Side-chain swaps in a minibinder against a YjgF-like protein

The starting design was a 93-residue minibinder that sat with its third and fourth helices against a YjgF-like protein from Eurotiales.

Target: MFPIPSYSRPGRGQHFQEAYGFAEACIAGDRMEIAGQTGMSPTSTEVPPTLEEEVAQAFTNINEVILYTLEKAKPDLRASVKTGWDRVVKMRTYHVQLPQTREKIINLMVENVKKWCPDHQPTWTMLGIEALPFEGQNLEIEVDVFLG

Starting binder: GKFVSPEEIVELVRREEGEELAELARELLNLKDDIEELEPGTFQANLYSFGVDQILNELQDAIEAGDEERIREIRKSMERLAAQARRYRERIQ

The two are predicted to dock like this:
């Protein structure tokens, strides 16, 4: 029996794995499961001061987790993609204060999906939620990634 | 290199980058300690402790590499983290 392969980027990812027991990514068969990604700075835990920057950073963080994991586990596939978003099939997005921010956040999300996924369209579930675990956090994005 | 005391980090920053950035580094260290004292061992306190330690380690690395552009970016992140931590500390008293 082999353990399920898991991957966490150095810094925040490995810290959370050691401290809280979850990995940033796991690979099971032809699927990569990604822990929800925030818009936090890659070098620390601060949240960008604008929603525009927070959304953009979250999409970038997802790209970086996917690419890191592909580099370690599937280097041929890593070499064949332009971004990690090229292999995303499903996104689930979670937003605080959705009734108050609906039009703005939908526009920002659509802008970023179109930017990162110009050649394919992932499926999408968007939910408003009461709170997220990090102080000052306004969104979290989790994605399903196909490796086949 | 990979571990130094808070006093050593602040003095390194003061020596290499000046008083203003050293004061910001000191403020971050004080903020994480204040939050830990106000709510010991909570998820939020642990987040601020990790975030402050990580950004100061990144700053030390950038200083040692002489990477002025990276230092400038880290300063912006430090200012954002400090502002966020100040607001949180006020909220929890």
């Amino acid at each position: 029996m082999f353990p399920i392969p898991s991957y966490s980027r150095p810094g925040r990812g490995q810290h959370f794995q050691e401290a809280y027991g979850f990995a940033e990514a796991c690979i099971a068969g032809d699927r990569m499961e990604i822990a929800g990604q925030t818009g936090m700075s890659p070098t620390s835990t601060e949240v960008p001061p604008t929603l525009e920057e927070e959304v953009a950073q979250a999409f970038t963080n997802i790209n970086e987790v996917i690419l890191y994991t592909l580099e370690k586990a599937k280097p041929d596939l890593r070499a064949s993609v332009k971004t990690g978003w090229d292999r995303v099939v499903k996104m689930r997005t979670y937003h605080v204060q959705l009734p108050q921010t609906r039009e703005k956040i939908i526009n920002l999300m659509v802008e970023n999906v179109k930017k990162w996924c110009p050649d394919h369209q992932p499926t999408w579930t968007m939910l408003g939620i009461e709170a997220l675990p990090f102080e000052g956090q306004n969104l979290e994005i989790e994605v399903d990634v196909f490796l086949g | 290199g990979k571990f130094v005391s808070p006093e050593e980090i602040v003095e390194l920053v003061r020596r290499e980058e000046g008083e203003e950035l050293a004061e910001l580094a000191r403020e971050l260290l004080n903020l994480k300690d204040d939050i830990e004292e106000l709510e010991p061992g909570t998820f939020q306190a642990n987040l601020y402790s990790f975030g402050v330690d990580q950004i100061l380690n990144e700053l030390q690395d950038a200083i040692e590499a002489g990477d002025e552009e990276r230092i400038r970016e880290i300063r912006k992140s430090m200012e954002r983290l400090a502002a966020q931590a100040r607001r949180y500390r006020e909220r929890i008293q």

Helix 3 lay across the target's helical residues R12, H15, F16 and Y20 and reached its loops around S44 and F134. Helix 4 made largely polar contacts with target E46, V47, E53 and E135. Every structure here is a model, and every effect on binding was computed rather than measured. All swaps were in the binder, and each trial was built on and compared with the running best.

Trial 1. Q84K replaced a helix 4 glutamine that hydrogen-bonded to the backbone of target V47 and E135. The variant ranked lower and could not be placed reliably. A glutamine amide can both donate and accept hydrogen bonds, whereas lysine only donates, so it probably suited this stretch of backbone less well.

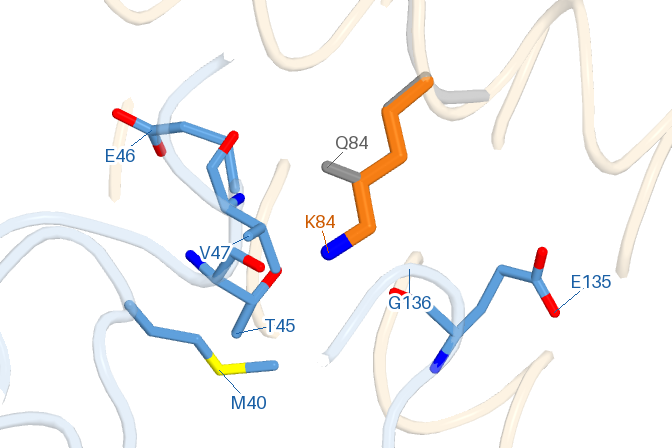
Q84K laid onto the earlier pose near target V47 and E135, with the old side chain gray, the new one orange and target residues blue. Here and below, any dashes link polar atoms that lie close in one sampled model; a bond that most other predictions lack is treated as absent in the text.

Trial 2. F43M+Q44Y changed neighbors on helix 3. F43 rested against target Y20, P133 and F134, while Q44 hydrogen-bonded to the backbone of target P133 and E135. The pair was predicted to be damaging, and its pose was uncertain. Losing the amide's backbone bonds is a plausible cause, though the swaps were not separated.

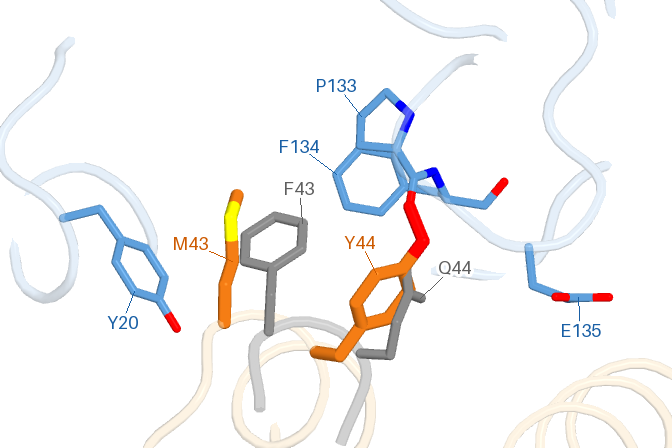
F43M+Q44Y beside target Y20, P133, F134 and E135.

Trial 3. F43L+Q54Y altered the same phenylalanine and a glutamine that only grazed target T43. The ranking was essentially unchanged, so the starting design stayed. L43 kept target Y20 and P133 but lost F134, and Y54 met target G11 and T43. Binder N46 gained a hydrogen bond to target H15, while binder Q84 lost its bond to target E135. Gains and losses may have cancelled.

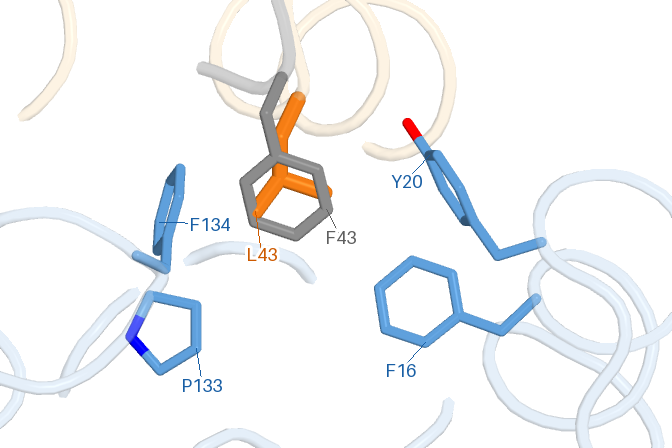
F43L with target F16, Y20, P133 and F134.

Trial 4. F43E+L47M paired another swap of that ring with one at L47, which touched target F16 and F134. This was predicted to be tolerated, without displacing the running best. E43 hydrogen-bonded to target Y20 but left P133 and F134, and binder Q84 again lost its bond to target E135. M47 added target M40 and T45, so its longer reach may have made up for the missing ring.

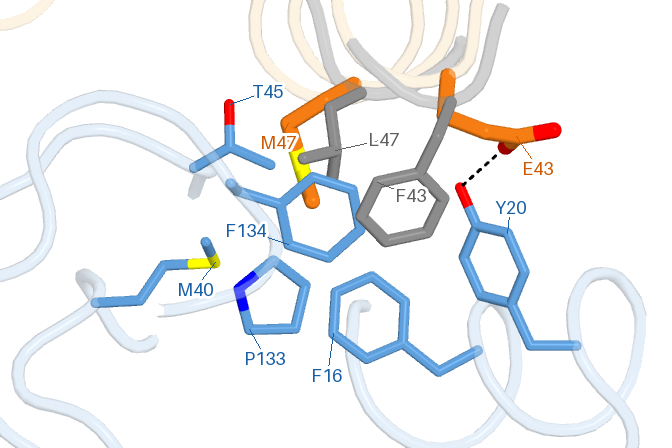
F43E+L47M among target F16, Y20, M40, T45, P133 and F134.

Trial 5. F50S+R80L replaced a ring lying against target R12, H15 and T45, and an arginine that touched target E46 and P49 and formed a salt bridge with E53. The variant came out far behind in the prediction, with no dependable pose. Serine would cover little of the surface the ring had covered, and leucine cannot form a salt bridge. Either loss could have contributed.

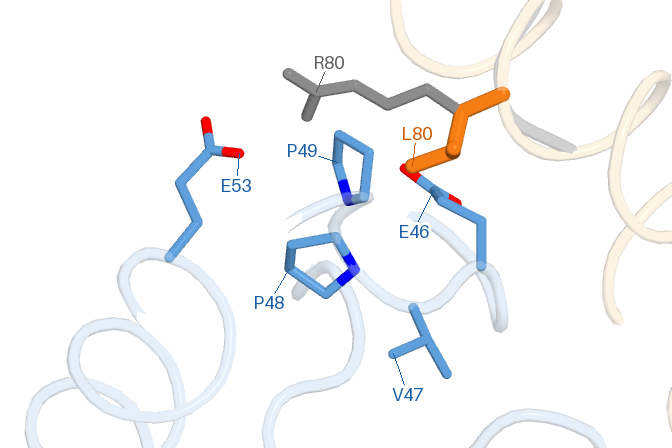
R80L laid onto the earlier pose near target E46, P49 and E53.

Trial 6. F43W+F50Y changed the rings facing target Y20, P133 and F134 on one side and R12, H15 and T45 on the other. The prediction hardly moved, and neither swap was kept. W43 hydrogen-bonded to the backbone of target P133, and Y50 to that of target R12, but contacts with target F134 and T45 went. Both positions apparently had room for a larger aromatic.

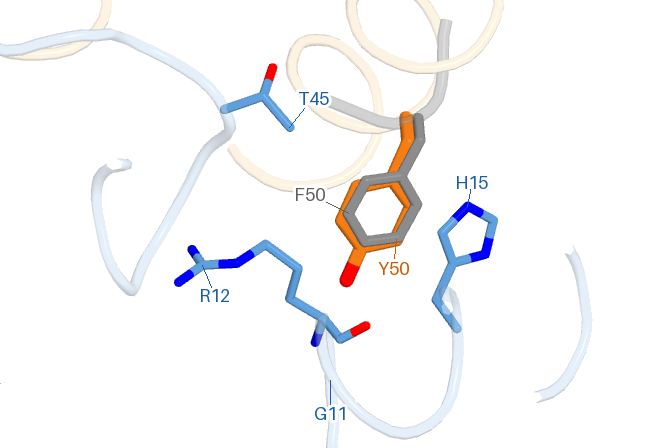
F50Y near target G11, R12, H15 and T45.

Trial 7. R80M, on its own, swapped the arginine paired with target E53. It ranked about level with the running best and was not carried forward. M80 still lay against target E46 and P49, and binder E58 picked up contact with target T43. The salt bridge therefore looked dispensable, which shifted suspicion in trial 5 toward F50S, although leucine need not behave like methionine.

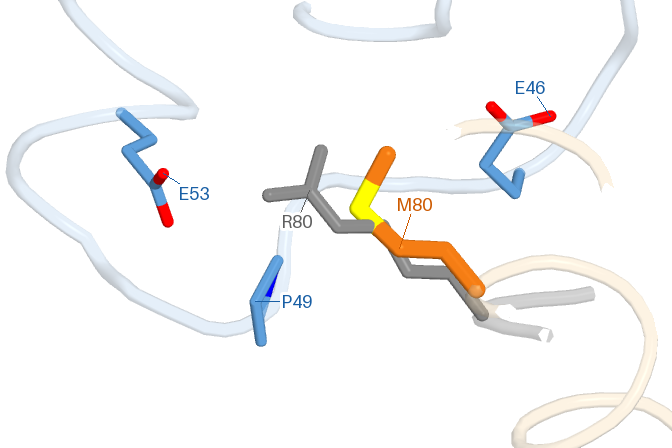
R80M beside target E46, P49 and E53.

Trial 8. Q44F+Y88R replaced the glutamine bonded to the backbone of target P133 and E135, and a tyrosine resting on E135. The variant ranked lower, and its placement was unresolved. Arginine near a glutamate sounds attractive, but phenylalanine cannot reproduce the amide's hydrogen bonds. As in trial 2, an aromatic at binder position 44 was a suspect without being isolated.

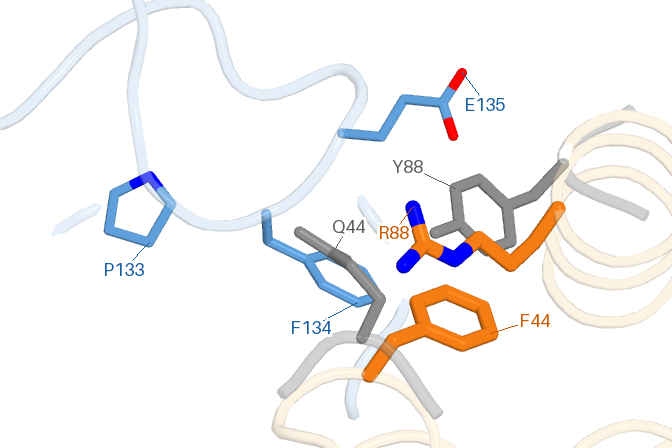
Q44F+Y88R around target P133, F134 and E135.

Trial 9. G51T added a side chain where the binder's backbone hydrogen-bonded to target S44. The swap was predicted to be damaging and gave no trustworthy pose. Glycine lets a helix approach its partner very closely, and a branched threonine probably crowded the target loop.

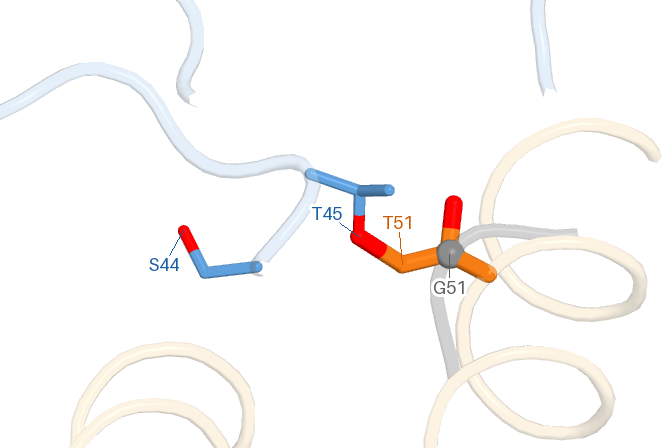
G51T next to target S44 and T45.

Trial 10. Y48N+L81R changed a tyrosine that brushed target E135 and a leucine in contact with target E46. The pair came out behind in the prediction, and the model could not settle on a pose. The modest original contacts do not explain why. Placing a positive charge near a target glutamate was not enough to help this combination.

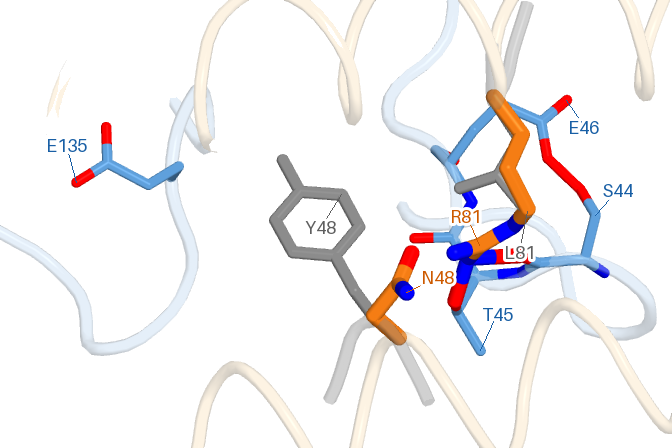
Y48N+L81R with target S44, T45, E46 and E135.

Trial 11. F50L exchanged the ring against target R12, H15 and T45 for a branched aliphatic group. It ranked higher and became the running best. L50 gave up target R12, kept H15 and T45, and reached F16, while binder Y48 gained a hydrogen bond to target E135. A hydrophobic group here evidently did not have to be aromatic, and a slight reseating of the helix may have helped.

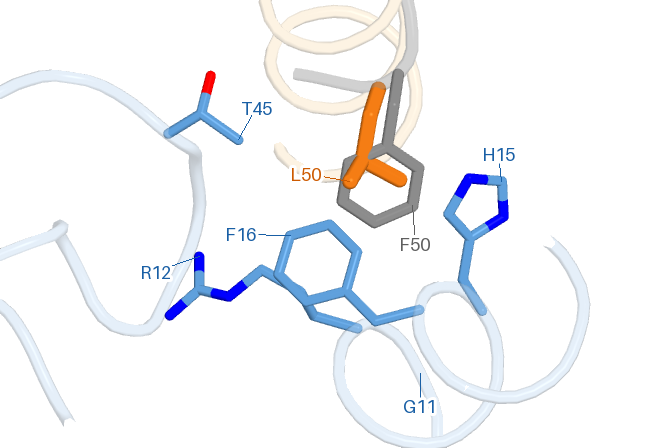
F50L among target R12, H15, F16 and T45.

Trial 12. L47M+L50W changed both leucines touching target F16 and T45. L47 also met target F134, and L50 met target H15. The combination was predicted to be advantageous, and both swaps were carried forward. M47 added target M40 and kept the backbone hydrogen bond to T45, while W50 spread over target G11, R12, H15 and T45. Broader coverage probably outweighed losses elsewhere, including binder Y48's bond to target E135, but neither swap can take sole credit.

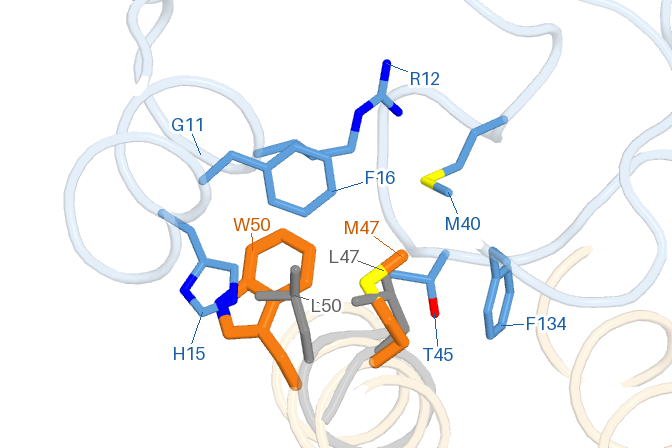
L47M+L50W with target G11, R12, H15, F16, M40, T45 and F134.

Trial 13. W50Q+R80Y replaced that broadly contacting tryptophan and the arginine, which now touched target P49 and still paired with E53. The variant ranked far lower and had no reliable placement. Echoing trial 5, a smaller polar residue at binder position 50 may have left the target surface poorly covered. Both trials also changed position 80, however.

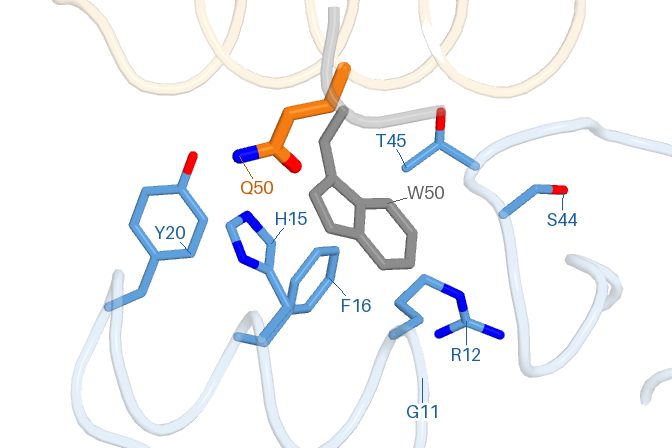
W50Q near target G11, R12, H15 and T45.

Trial 14. F43L+N46I changed the ring on target Y20, P133 and F134, and an asparagine at the fringe of Y20. The prediction put this pair far behind. L43 lost target F134, and I46 made only glancing contact with target Y20. Binder M47 also lost its side-chain contacts with target M40 and T45, as did binder W50 with T45, suggesting that the helix had shifted. F43L had been tolerated in trial 3, so N46I or the changed surroundings may have been responsible.

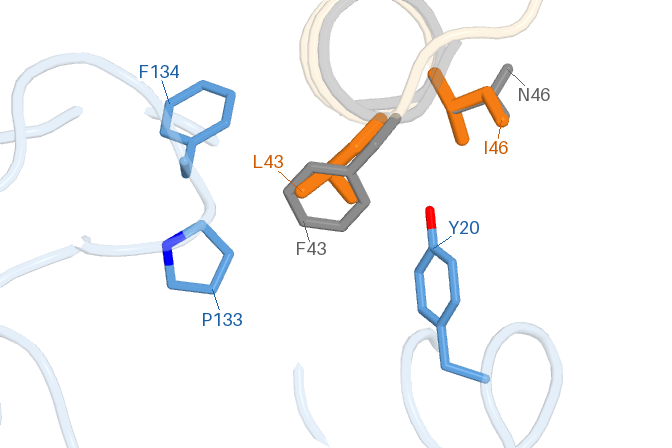
F43L+N46I beside target Y20, P133 and F134.

Trial 15. G51Q+S77R enlarged the glycine bonded to target S44 and a serine hydrogen-bonded to target E46. Together they were predicted to be severely damaging, and the pose was uncertain. Crowding at binder position 51 would fit trial 9, though the long arginine may also have been hard to accommodate.

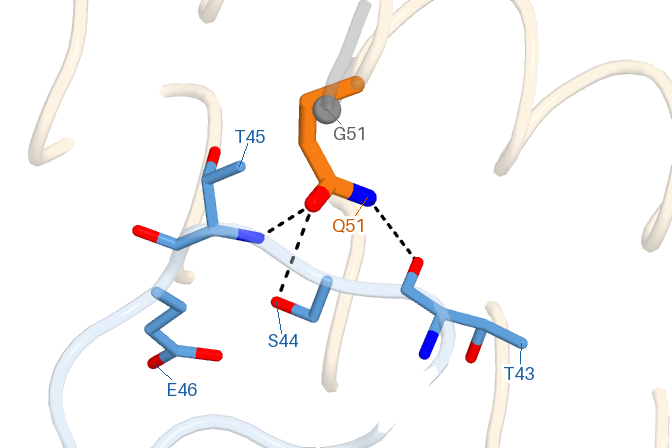
G51Q against target T43, S44, T45 and E46.

Trial 16. Y48F removed the hydroxyl from a ring that now leaned on target F134. The swap was predicted to be tolerated, with no real gain, so tyrosine stayed. F48 touched target F134 and E135, and binder Q84 regained its backbone bond to target E135. The hydroxyl seemed to add little in this design.

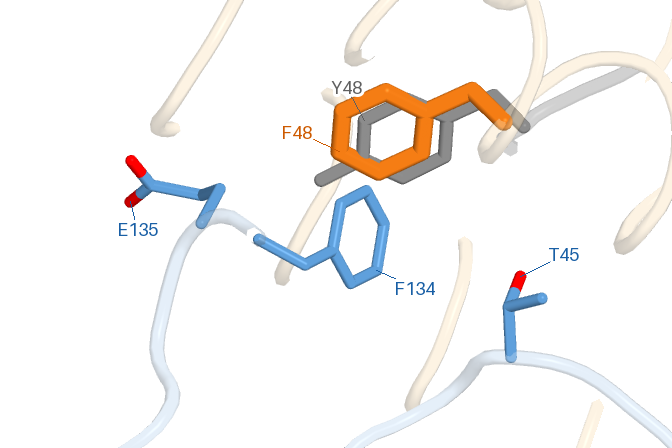
Y48F near target T45, F134 and E135.

Trial 17. Q44F, this time alone, replaced the glutamine that bonded to the backbone of target P133 and E135 and also touched F134. It ranked far lower, with no convincing pose. This isolated the swap and supported the suspicion from trials 2 and 8. A ring probably left those backbone groups without a partner, and may have been too bulky as well.

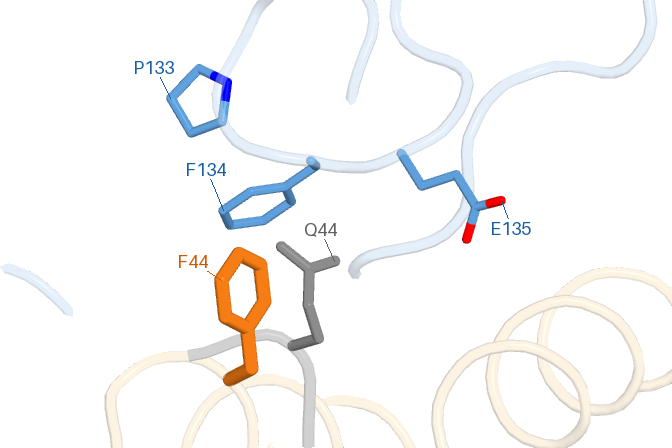
Q44F with target P133, F134 and E135.

Trial 18. E58Q+R80H changed a glutamate that skimmed target T43 and the arginine contacting target P49 and E53. The pair came out ahead in the prediction and became the running best. Q58 hydrogen-bonded to target T43, including its backbone. H80 gave up the salt bridge, stayed against target P49 and hydrogen-bonded to E46. Binder W50 also gained a hydrogen bond to target H15, and binder Q84 one to the backbone of target T45. A closer polar fit along the loop is a likely reason, though the swaps were not tried separately.

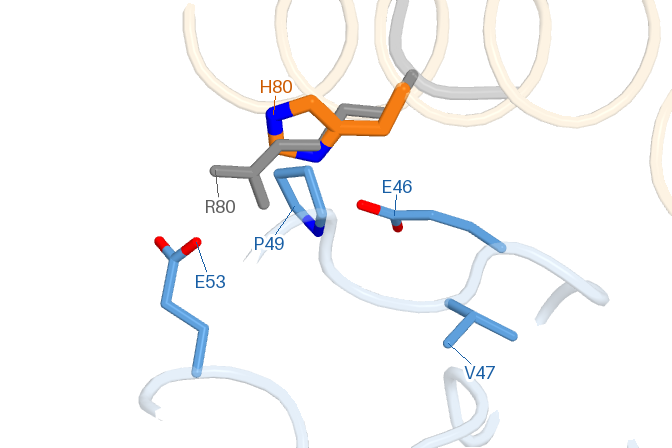
R80H beside target E46, V47, P49 and E53.

The best design overall came from trial 18 and differed from the start by L47M+F50W+E58Q+R80H. It ranked far higher than the starting design, and its interface was predicted with confidence.

Final binder: GKFVSPEEIVELVRREEGEELAELARELLNLKDDIEELEPGTFQANMYSWGVDQILNQLQDAIEAGDEERIREIRKSMEHLAAQARRYRERIQ

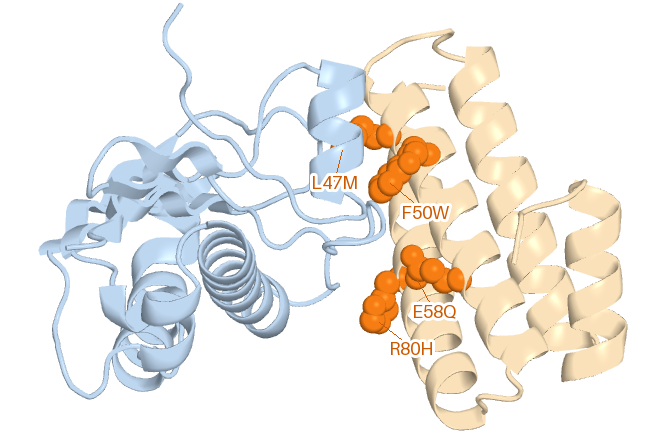
The whole final complex, with the target pale blue, the binder pale orange and side chains that differ from the start as orange spheres.

For this target, the predictions favored a hydrophobic center on binder helix 3. Methionine at 47 reached target F16, M40 and F134, and a sizeable hydrophobic residue at 50 covered target H15 and T45, with tryptophan the final choice. Position 43, by target Y20, was more permissive, depending on the accompanying swap, and position 48 accepted tyrosine or phenylalanine.

Around that center, the predictions favored glutamines at binder 44 and 84 to bond with the target's loop backbone, and glycine at 51 for a close approach to target S44. As a pair, glutamine at 58 and histidine at 80 suited target T43 and E46, and the salt bridge to target E53 was expendable. Binder S77 stayed with target E46, and binder Y88 and R91 with target E135, though none was tested alone. The predictions argued against aromatics at 44, added bulk at 51, lysine at 84 and, less certainly, small or polar replacements such as serine and glutamine at 50. No variant that added a positive charge near the target's acidic loops came out ahead.